# Interface substitutions in a minibinder against a YdhG-like protein

The starting design was a helical minibinder of 63 residues, with its first and third helices set against the strands and adjoining loops of a YdhG-like domain-containing protein from Bacteroidota.

Target sequence: MEIKLAISNYINNLPEPKKTEITRIHQAIIETIPTAQLWFLEGTNASGKVVTNPNIGYGNCTLQLAGGKTRAFYKIGLSANSTGISVYIMGIKDKNYLNNTYGNIIGKAKITGYCIKFNKLEAIDLNELIEAIKIEFYKKELNS

Starting design: DEFDEIYDALMDGKPDLAVSLFRRLISKLQKGGASEEDIKEAYDMFYEFVGLMRYLKEAEEEQ

Modelled complex:
């Protein structure tokens, strides 16, 4: 209950058009990967200070960090920010993979090794974005 | 892409390197005539990921 309520409250407090855009993406994600564990990261530190934007998370990933350390995290992340929307796909080893695989079909987006960033949902192909999320979510079994 | 190097530096626990790389990116964008919105987008992407790494670090203390 608490994570789903936290997500709902986050979305409902977003200004338009972000509220509608994040609603559409979130609903499409949960329909496509319905078994994924949900996360909600408030983006505040222990003292209550905002250190990043809130994130909705989906699924699980083991991050490889400095010094041989590993960390449990979400596989798929979704965040609204002042210039648009970031979709994170974590745990990808080849930094060129997302852009090489999806860069010509997503639409008007900046694609890095971990992030698909776009300013307006209407400028991207939502179906292609959701298909990419589905592929990478299930691909965890092949890459781990 | 220049964000790939920045993100890698943050994941490797090298925030000073990440800041240096980010400053160079901003300088390059400004010299190339990037719009105010393009610059703002770069700042959004940088600080959002910096904060995610901070979040991960602080969560370690709980588990």
């Amino acid at each position: 209950m608490e994570i789903k309520l936290a997500i709902s409250n986050y979305i409902n407090n977003l200004p338009e058009p972000k509220k509608t855009e994040i609603t559409r993406i979130h609903q499409a994600i949960i329909e496509t990967i319905p078994t994924a564990q949900l996360w909600f990261l408030e983006g505040t530190n222990a003292s209550g200070k905002v250190v990043t934007n809130p994130n909705i998370g989906y699924g699980n990933c083991t991050l490889q960090l400095a010094g041989g350390k590993t960390r449990a995290f979400y596989k798929i992340g979704l965040s609204a920010n002042s210039t648009g929307i970031s979709v994170y796909i974590m745990g990808i080893k080849d930094k060129n993979y997302l852009n090489n695989t999806y860069g010509n079909i997503i639409g008007k987006a900046k694609i890095t090794g971990y992030c698909i960033k776009f300013n307006k949902l209407e400028a991207i192909d939502l179906n292609e974005l959701i298909e990419a999320i589905k592929i990478e979510f299930y691909k965890k079994e092949l890459n781990s | 892409d220049e964000f790939d190097e920045i993100y890698d530096a943050l994941m490797d626990g090298k925030p000073d390197l990440a800041v240096s790389l980010f400053r160079r990116l901003i300088s390059k964008l400004q010299k190339g005539g990037a719009s105010e919105e393009d610059i703002k987008e770069a700042y959004d992407m940088f600080y959002e990921f910096v904060g995610l790494m901070r979040y991960l670090k602080e969560a370690e203390e709980e588990q």

On helix 1, binder Tyr7 and Met11 lay against target Tyr114, while binder Asp1 and Asp8 paired with target Lys110 and Lys95. On helix 3, binder Asp44 hydrogen-bonded to the target's Ser82–Thr83 loop, binder Glu48 reached a polar patch around target Asn53 and Tyr88, and binder Leu52 and Leu56 covered target Phe73.

All structures and effects on binding are a prediction model's plausible estimates, and none was measured. Each trial modified the best design so far, called the template, and was compared with it.

## The contact faces of helices 1 and 3

Given Y7L and D44S in trial 1, the model expected diminished binding. In the template, binder Tyr7 rested on target Thr112 and Tyr114, and binder Asp44 bonded to both the backbone and side chains of target Ser82 and Thr83. The variant could not be placed reliably, so its contacts were unknown. Losing either the aromatic ring or the carboxylate could have been responsible.

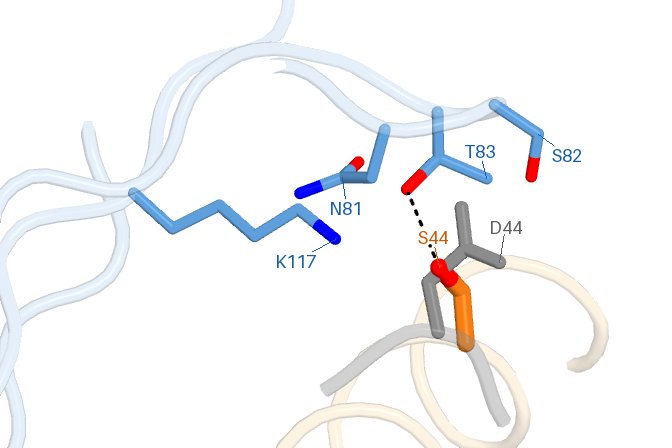
D44S beside target Asn81, Ser82, Thr83 and Lys117, with the old side chain gray, the new one orange and target residues blue. Dashes in these pictures mark polar contacts in a single prediction; some don't hold up in repeat predictions, and the text doesn't count them.

When R23K, M45E and L52I were introduced in trial 2, binding was predicted to weaken. Binder position 23, on helix 2, had no stable target contact in either form. Binder Met45 had lain against target Lys110 and Lys117; glutamate formed a salt bridge with Lys110 but left Lys117, as did binder Glu41. Binder Ile52 kept target Phe73 and added Tyr88. Reduced packing along the target's Lys117 may have outweighed these gains.

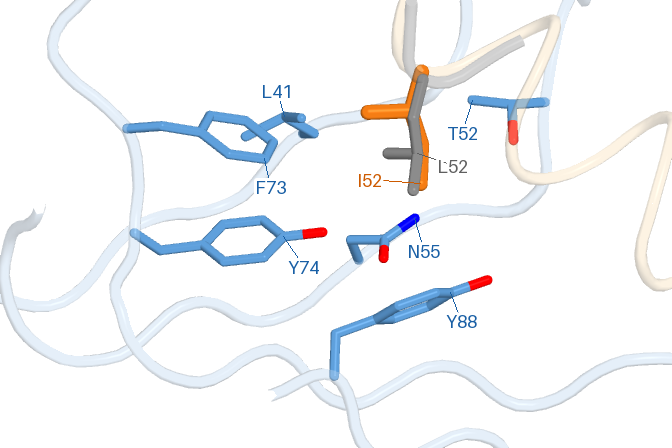
L52I among target Leu41, Phe73, Tyr74 and Tyr88.

According to the structural model, E41H and L52F in trial 3 greatly decreased binding. Binder Glu41 had contacted target Thr83 and Lys117 and hydrogen-bonded to Asn119, while binder Leu52 lay on target Phe73. No dependable arrangement emerged for the variant. Removing an acid beside a lysine and crowding the interface with a ring were both plausible causes.

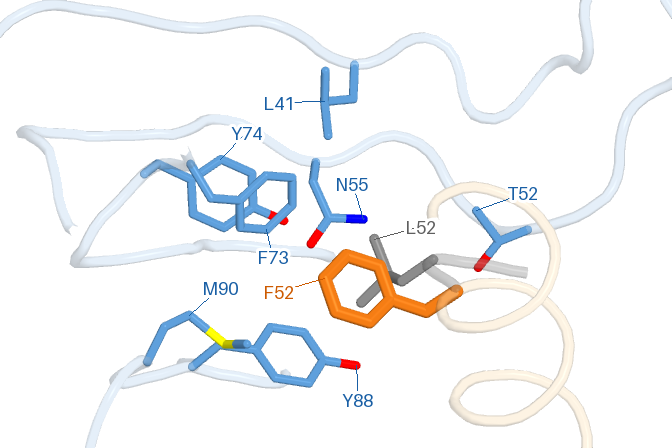
L52F with target Phe73, Tyr74, Tyr88 and Met90.

In trial 4, Y7T and D8H reduced predicted binding. They replaced the binder ring that lay on target Thr112 and Tyr114 and the acid that paired with target Lys95. The model was unsure where this variant sat. Threonine offers much less packing surface than tyrosine, and a mostly neutral histidine is a poor partner for lysine, so either substitution could have loosened helix 1.

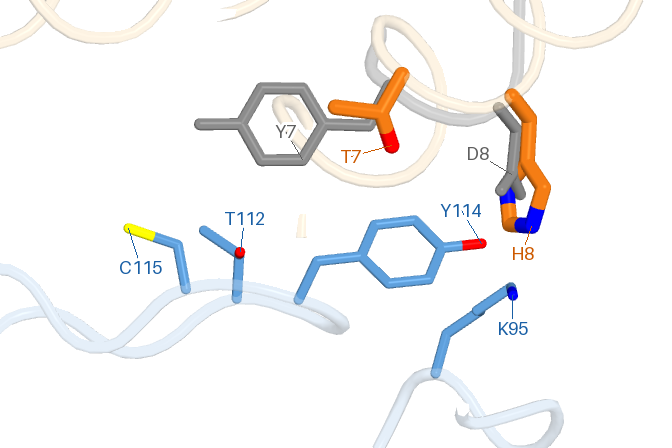
Y7T and D8H near target Lys95, Thr112 and Tyr114.

Given E48D and A59L in trial 5, the model expected essentially unaltered binding, and the template was retained. The shorter binder Asp48 kept hydrogen bonds to target Thr52, Asn53 and Asn81 but no longer reached Ser79, Ser86 or Tyr88. Binder Leu59 settled against target Arg71, which alanine had only grazed. Either the lost bonds were dispensable while an acid remained, or the new packing offset them.

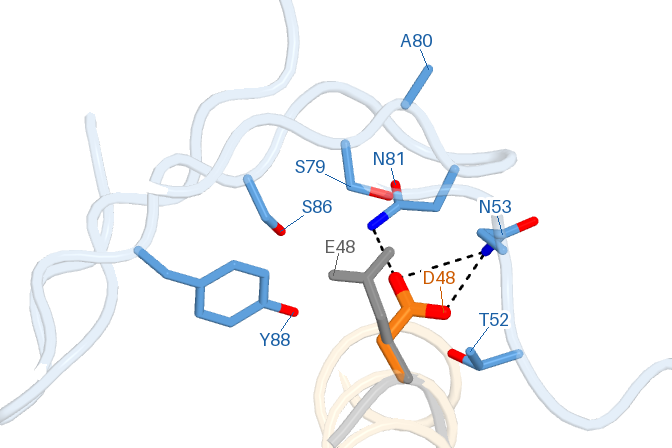
E48D among target Asn53, Ser79, Asn81, Ser86 and Tyr88.

When E41H, G51W and E58I were introduced in trial 6, binding was predicted to weaken. In the template, binder Glu41 lay by target Lys117, binder Gly51 skimmed target Val51 and Thr52, and binder Glu58 rested on target Asn45. The variant's placement was too uncertain to show whether the missing acids or the bulk of tryptophan mattered more.

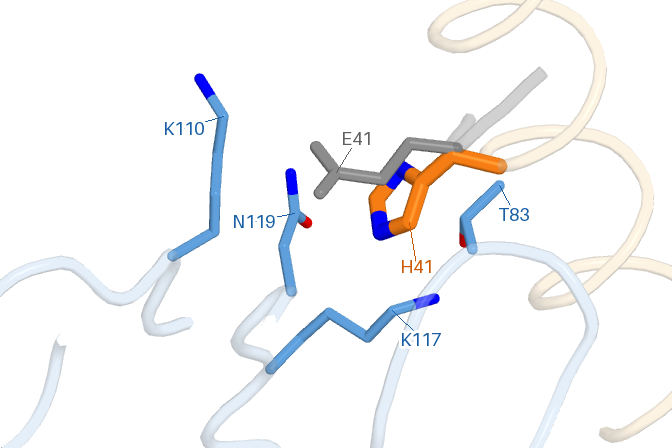
E41H beside target Thr83, Lys110, Lys117 and Asn119.

## The surface around target Tyr114

According to the structural model, Y7F and R23K in trial 7 left binding about the same, and neither was kept. Binder Phe7 stayed on target Tyr114 but lost Thr112, and binder position 23 still had no lasting contact. Elsewhere, binder Glu60 gained a salt bridge with target Arg71. The result suggested that the hydroxyl of binder Tyr7 was not essential.

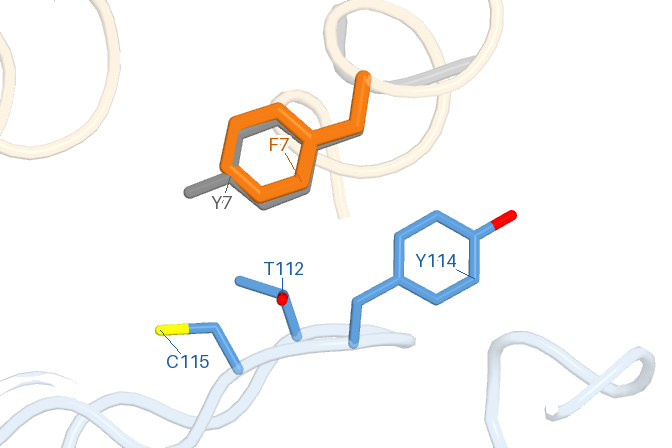
Y7F next to target Thr112, Tyr114 and Cys115.

In trial 8, Y7W and E60A boosted predicted binding, and both entered the template. Binder Trp7 kept target Tyr114 and gave up Thr112, while binder Ala60, like the glutamate before it, only brushed target Arg71. Binder Tyr47 now lay against target Val51 and Thr52 and bonded to the Thr52 backbone, whereas binder Glu48 lost its bonds to target Thr52 and Ser86. The broader indole ring may have seated the binder better, but its effect could not be separated from that of E60A.

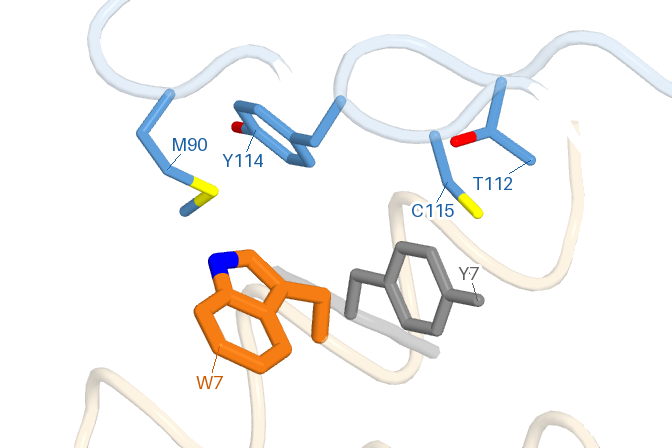
Y7W with target Met90, Thr112, Tyr114 and Cys115.

## The polar patch around target Asn53 and Ser82

Given D44E and E48Y in trial 9, the model expected sharply diminished binding. Binder Glu44 preserved the hydrogen bonds to target Ser82 and Thr83 but lost the salt bridge that aspartate made with Lys117 in this template. Binder Tyr48 bonded to target Tyr74 in place of Asn53, Ser79 and Tyr88. Target Lys110 gained binder Glu41 as a partner but lost binder Asp1, Phe3 and Met45. The larger side chains probably fitted the polar patch poorly and disturbed their neighbours.

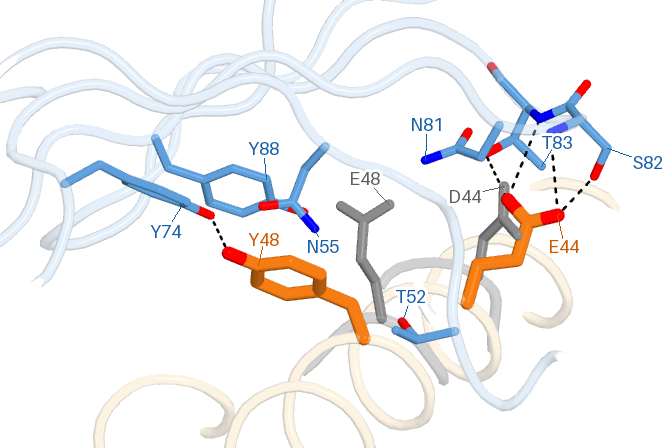
D44E and E48Y among target Tyr74, Asn81, Ser82, Thr83 and Tyr88.

When D44I, E48N and G51N were introduced in trial 10, binding was predicted to weaken greatly. Binder Asp44 and Glu48 had supplied hydrogen bonds across the patch, while binder Gly51 hardly met target Thr52. The model found no trustworthy placement for the variant. An isoleucine side chain cannot hydrogen-bond, and asparagine lacks the reach and charge of glutamate, so loss of the acids was a likely explanation.

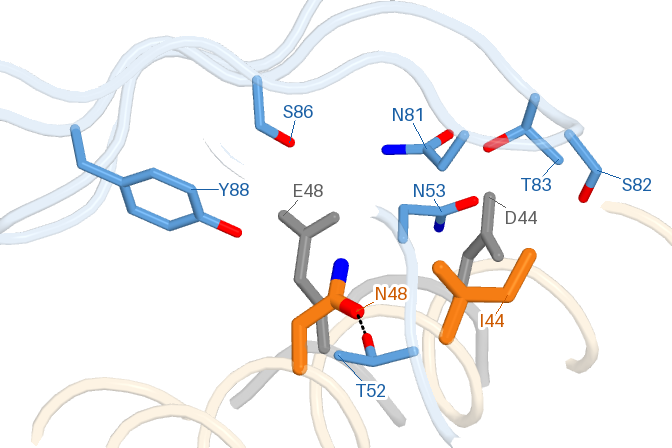
E48N and D44I near target Asn53, Ser82, Thr83 and Tyr88.

## The strands at target Leu65 and Arg71, and the flanking loops

According to the structural model, M11A and A59G in trial 11 increased binding, and both were carried forward. Binder Ala11 gave up methionine's packing against target Leu63 and Leu65 but kept the main-chain hydrogen bond to Ala66. Binder Gly59 lost a marginal contact with target Arg71, and binder Phe49 gained target Cys115. These contacts did not readily explain the gain, although smaller residues may have let the helices settle more favorably.

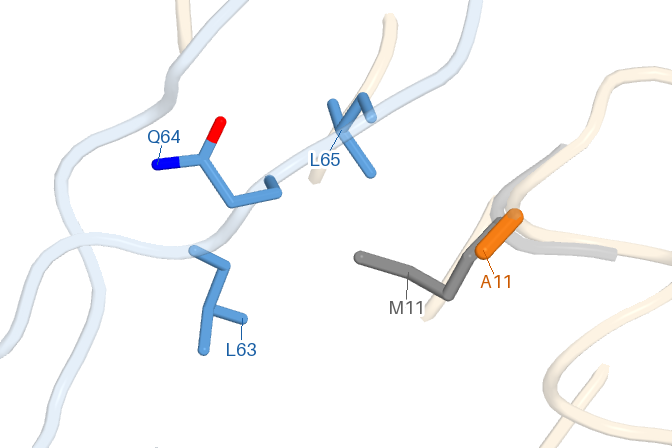
M11A beside target Leu63, Gln64 and Leu65.

In trial 12, F3W and L56I reduced predicted binding. Binder Trp3 lay on target Thr112, whereas phenylalanine had lain on Lys110. Binder Ile56 kept target Leu63 and Phe73 and added Leu65 and Arg71. However, binder Asp1 lost its salt bridge to target Lys110, binder Asp4 left target Thr112, and binder Ala11 lost its bond to target Ala66. Disruption along helix 1 apparently outweighed the extra packing on helix 3.

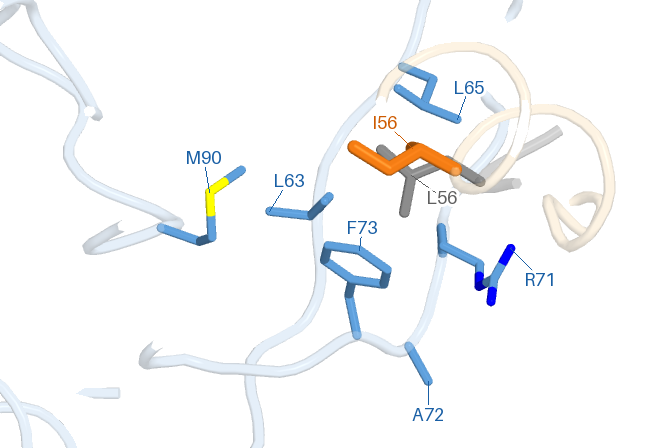
L56I among target Leu63, Leu65, Arg71 and Phe73.

Given A11M and Y47F in trial 13, the model expected diminished binding. The restored binder Met11 touched target Leu65 again and kept the bond to Ala66, but binder Phe49 lost target Cys115. Lacking a hydroxyl, binder Phe47 made no bond to the target Thr52 backbone and largely withdrew from Val51 and Thr52. That hydroxyl may have held the ring against the loop, though the return of methionine could also account for the decline.

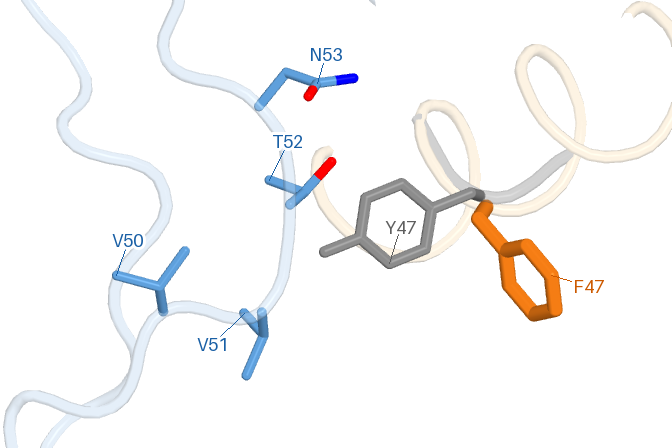
Y47F next to target Val50, Val51, Thr52 and Asn53.

## The edge at target Thr83 and Lys117

When E41Y and A60E were introduced in trial 14, binding was predicted to weaken markedly. Binder Tyr41 retained target Thr83 and Lys117 and added Lys110, while binder Glu60 lost alanine's faint contact with target Arg71. Binder Tyr47 no longer packed against target Val51 and Thr52, nor binder Glu48 against target Asn53. An acid probably suited the nearby lysines better than a ring, consistent with the E41H trials, but A60E also reversed part of an earlier gain.

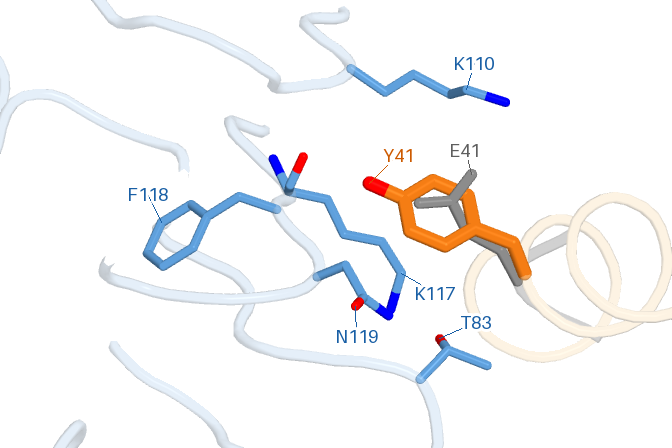
E41Y with target Thr83, Lys110, Lys117 and Asn119.

According to the structural model, K40Q and D44L in trial 15 greatly decreased binding. Binder Gln40 lost lysine's contact with target Thr83. Binder Leu44 still touched Thr83 but made none of aspartate's hydrogen bonds to that loop, and binder Glu48 lost its bond to target Ser79. Leucine resembles aspartate in shape, so the result suggested that the loop's backbone and hydroxyl groups needed a hydrogen-bonding partner.

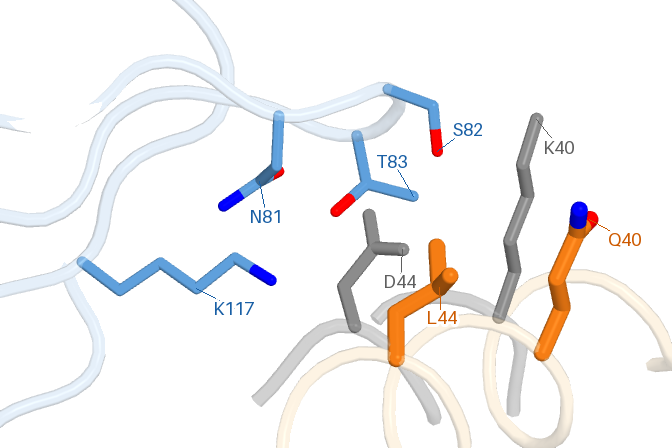
D44L and K40Q beside target Asn81, Ser82, Thr83 and Lys117.

## The middle and C-terminal end of helix 3

In trial 16, M45L, E48G and L56I strongly reduced predicted binding. Binder Leu45 preserved methionine's contacts with target Lys110 and Lys117, and binder Ile56 added target Leu65 and a backbone bond to Arg71. Binder Gly48 lost the hydrogen bonds to target Asn53, Ser79, Asn81 and Tyr88, and binder Asp1 and Asp4 also lost contacts. Glycine, which vacated the polar patch and tends to destabilize helices, was a plausible cause, although it was not tested alone.

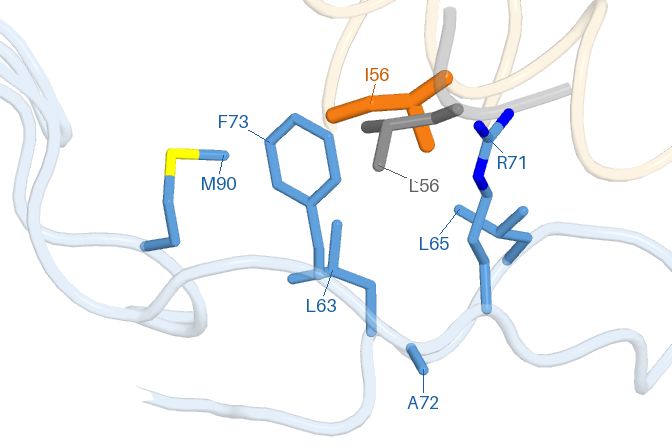
L56I with target Leu63, Leu65, Arg71, Phe73 and Met90.

Given A11Y and L56Q in trial 17, the model expected greatly diminished binding. Binder Tyr11 reached target Leu65 but lost the main-chain bond to Ala66. Binder Gln56 stayed on target Leu63 and Phe73 and added Arg71, while binder Trp7 lost target Met90 and binder Tyr47 lost target Val51. The bulky tyrosine may have displaced helix 1, and a polar amide probably suited the hydrophobic patch less well than leucine.

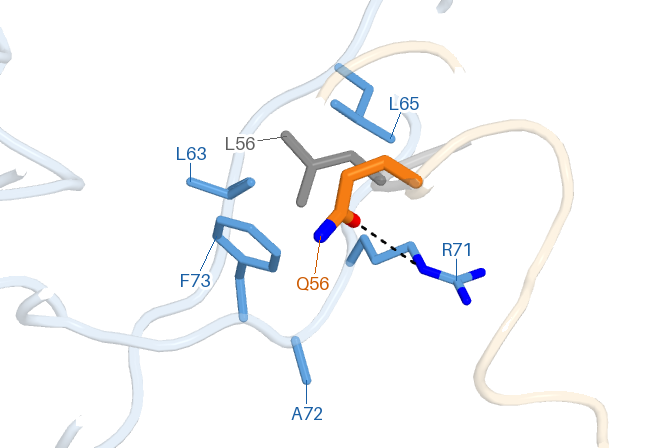
L56Q among target Leu63, Leu65, Arg71 and Phe73.

When R54E, K57Y and E62N were introduced in trial 18, binding was predicted to improve, and all three were kept. Binder Arg54 had scarcely reached target Val51; glutamate packed against it and hydrogen-bonded to Asn45. Binder positions 57 and 62 had lacked stable contacts. Now binder Tyr57 lay on target Leu65 and Lys69 and bonded to the Ala66 backbone, while binder Asn62 bonded to target Lys69. Binder Tyr55 also gained a backbone bond to target Arg71. Together, the substitutions appeared to extend the interface without disturbing its centre.

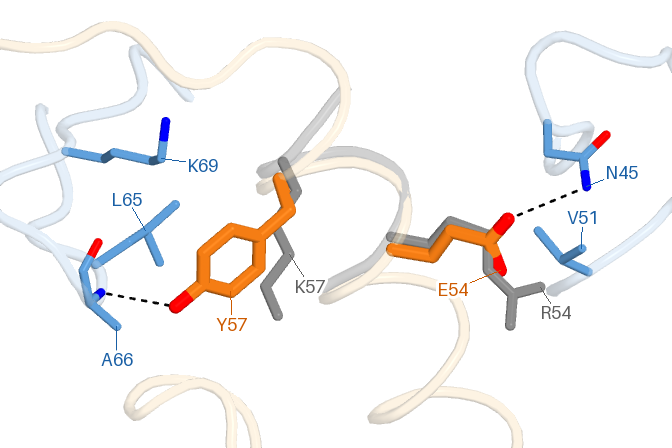
K57Y and R54E near target Asn45, Val51, Leu65, Ala66 and Lys69.

## The whole interface

The best design came from trial 18 and carried Y7W, M11A, R54E, K57Y, A59G, E60A and E62N. It was predicted to bind far better than the starting design, and its interface was modelled with confidence.

Final design: DEFDEIWDALADGKPDLAVSLFRRLISKLQKGGASEEDIKEAYDMFYEFVGLMEYLYEGAENQ

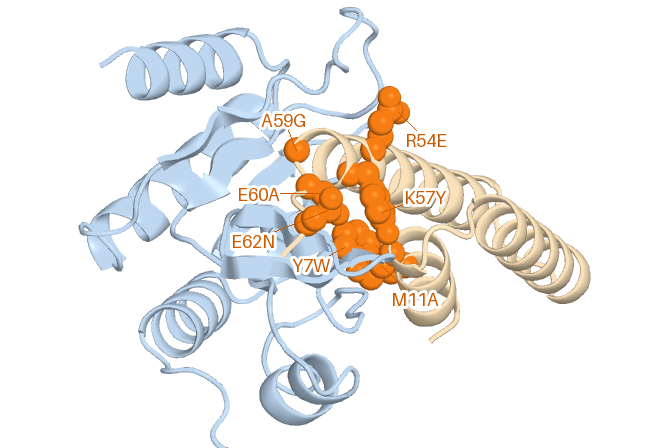
The final complex, with the target pale blue, the binder pale orange and side chains that differ from the start as orange spheres.

Because substitutions were always made in groups, the preferences at single positions remain inferences. At the centre, the predictions favored acids on the binder: Asp44 for the target's Ser82–Thr83 loop, Glu48 (or possibly aspartate) for the patch around target Asn53, and Glu41 beside target Lys117. Around these, they favored an aromatic residue at binder position 7, with tryptophan faring best, against target Tyr114, and binder Tyr47 against the target's Val51–Thr52 loop. The best design also kept binder Met45 along the target lysines, binder Leu52 and Leu56 on the surface around target Tyr88 and Phe73, and binder Asp1 and Asp8 opposite target Lys110 and Lys95.

At the rim, the predictions favored a small residue at binder position 11 that preserved the backbone bond to target Ala66, small residues at binder positions 59 and 60, and the added packing and hydrogen bonds of binder Glu54, Tyr57 and Asn62. They disfavored designs that removed the central acids, dropped the ring at position 7, put rings at positions 11 or 41, or replaced the leucines at 52 and 56. New local contacts were generally not enough when the polar centre or the seating of helix 1 was disrupted.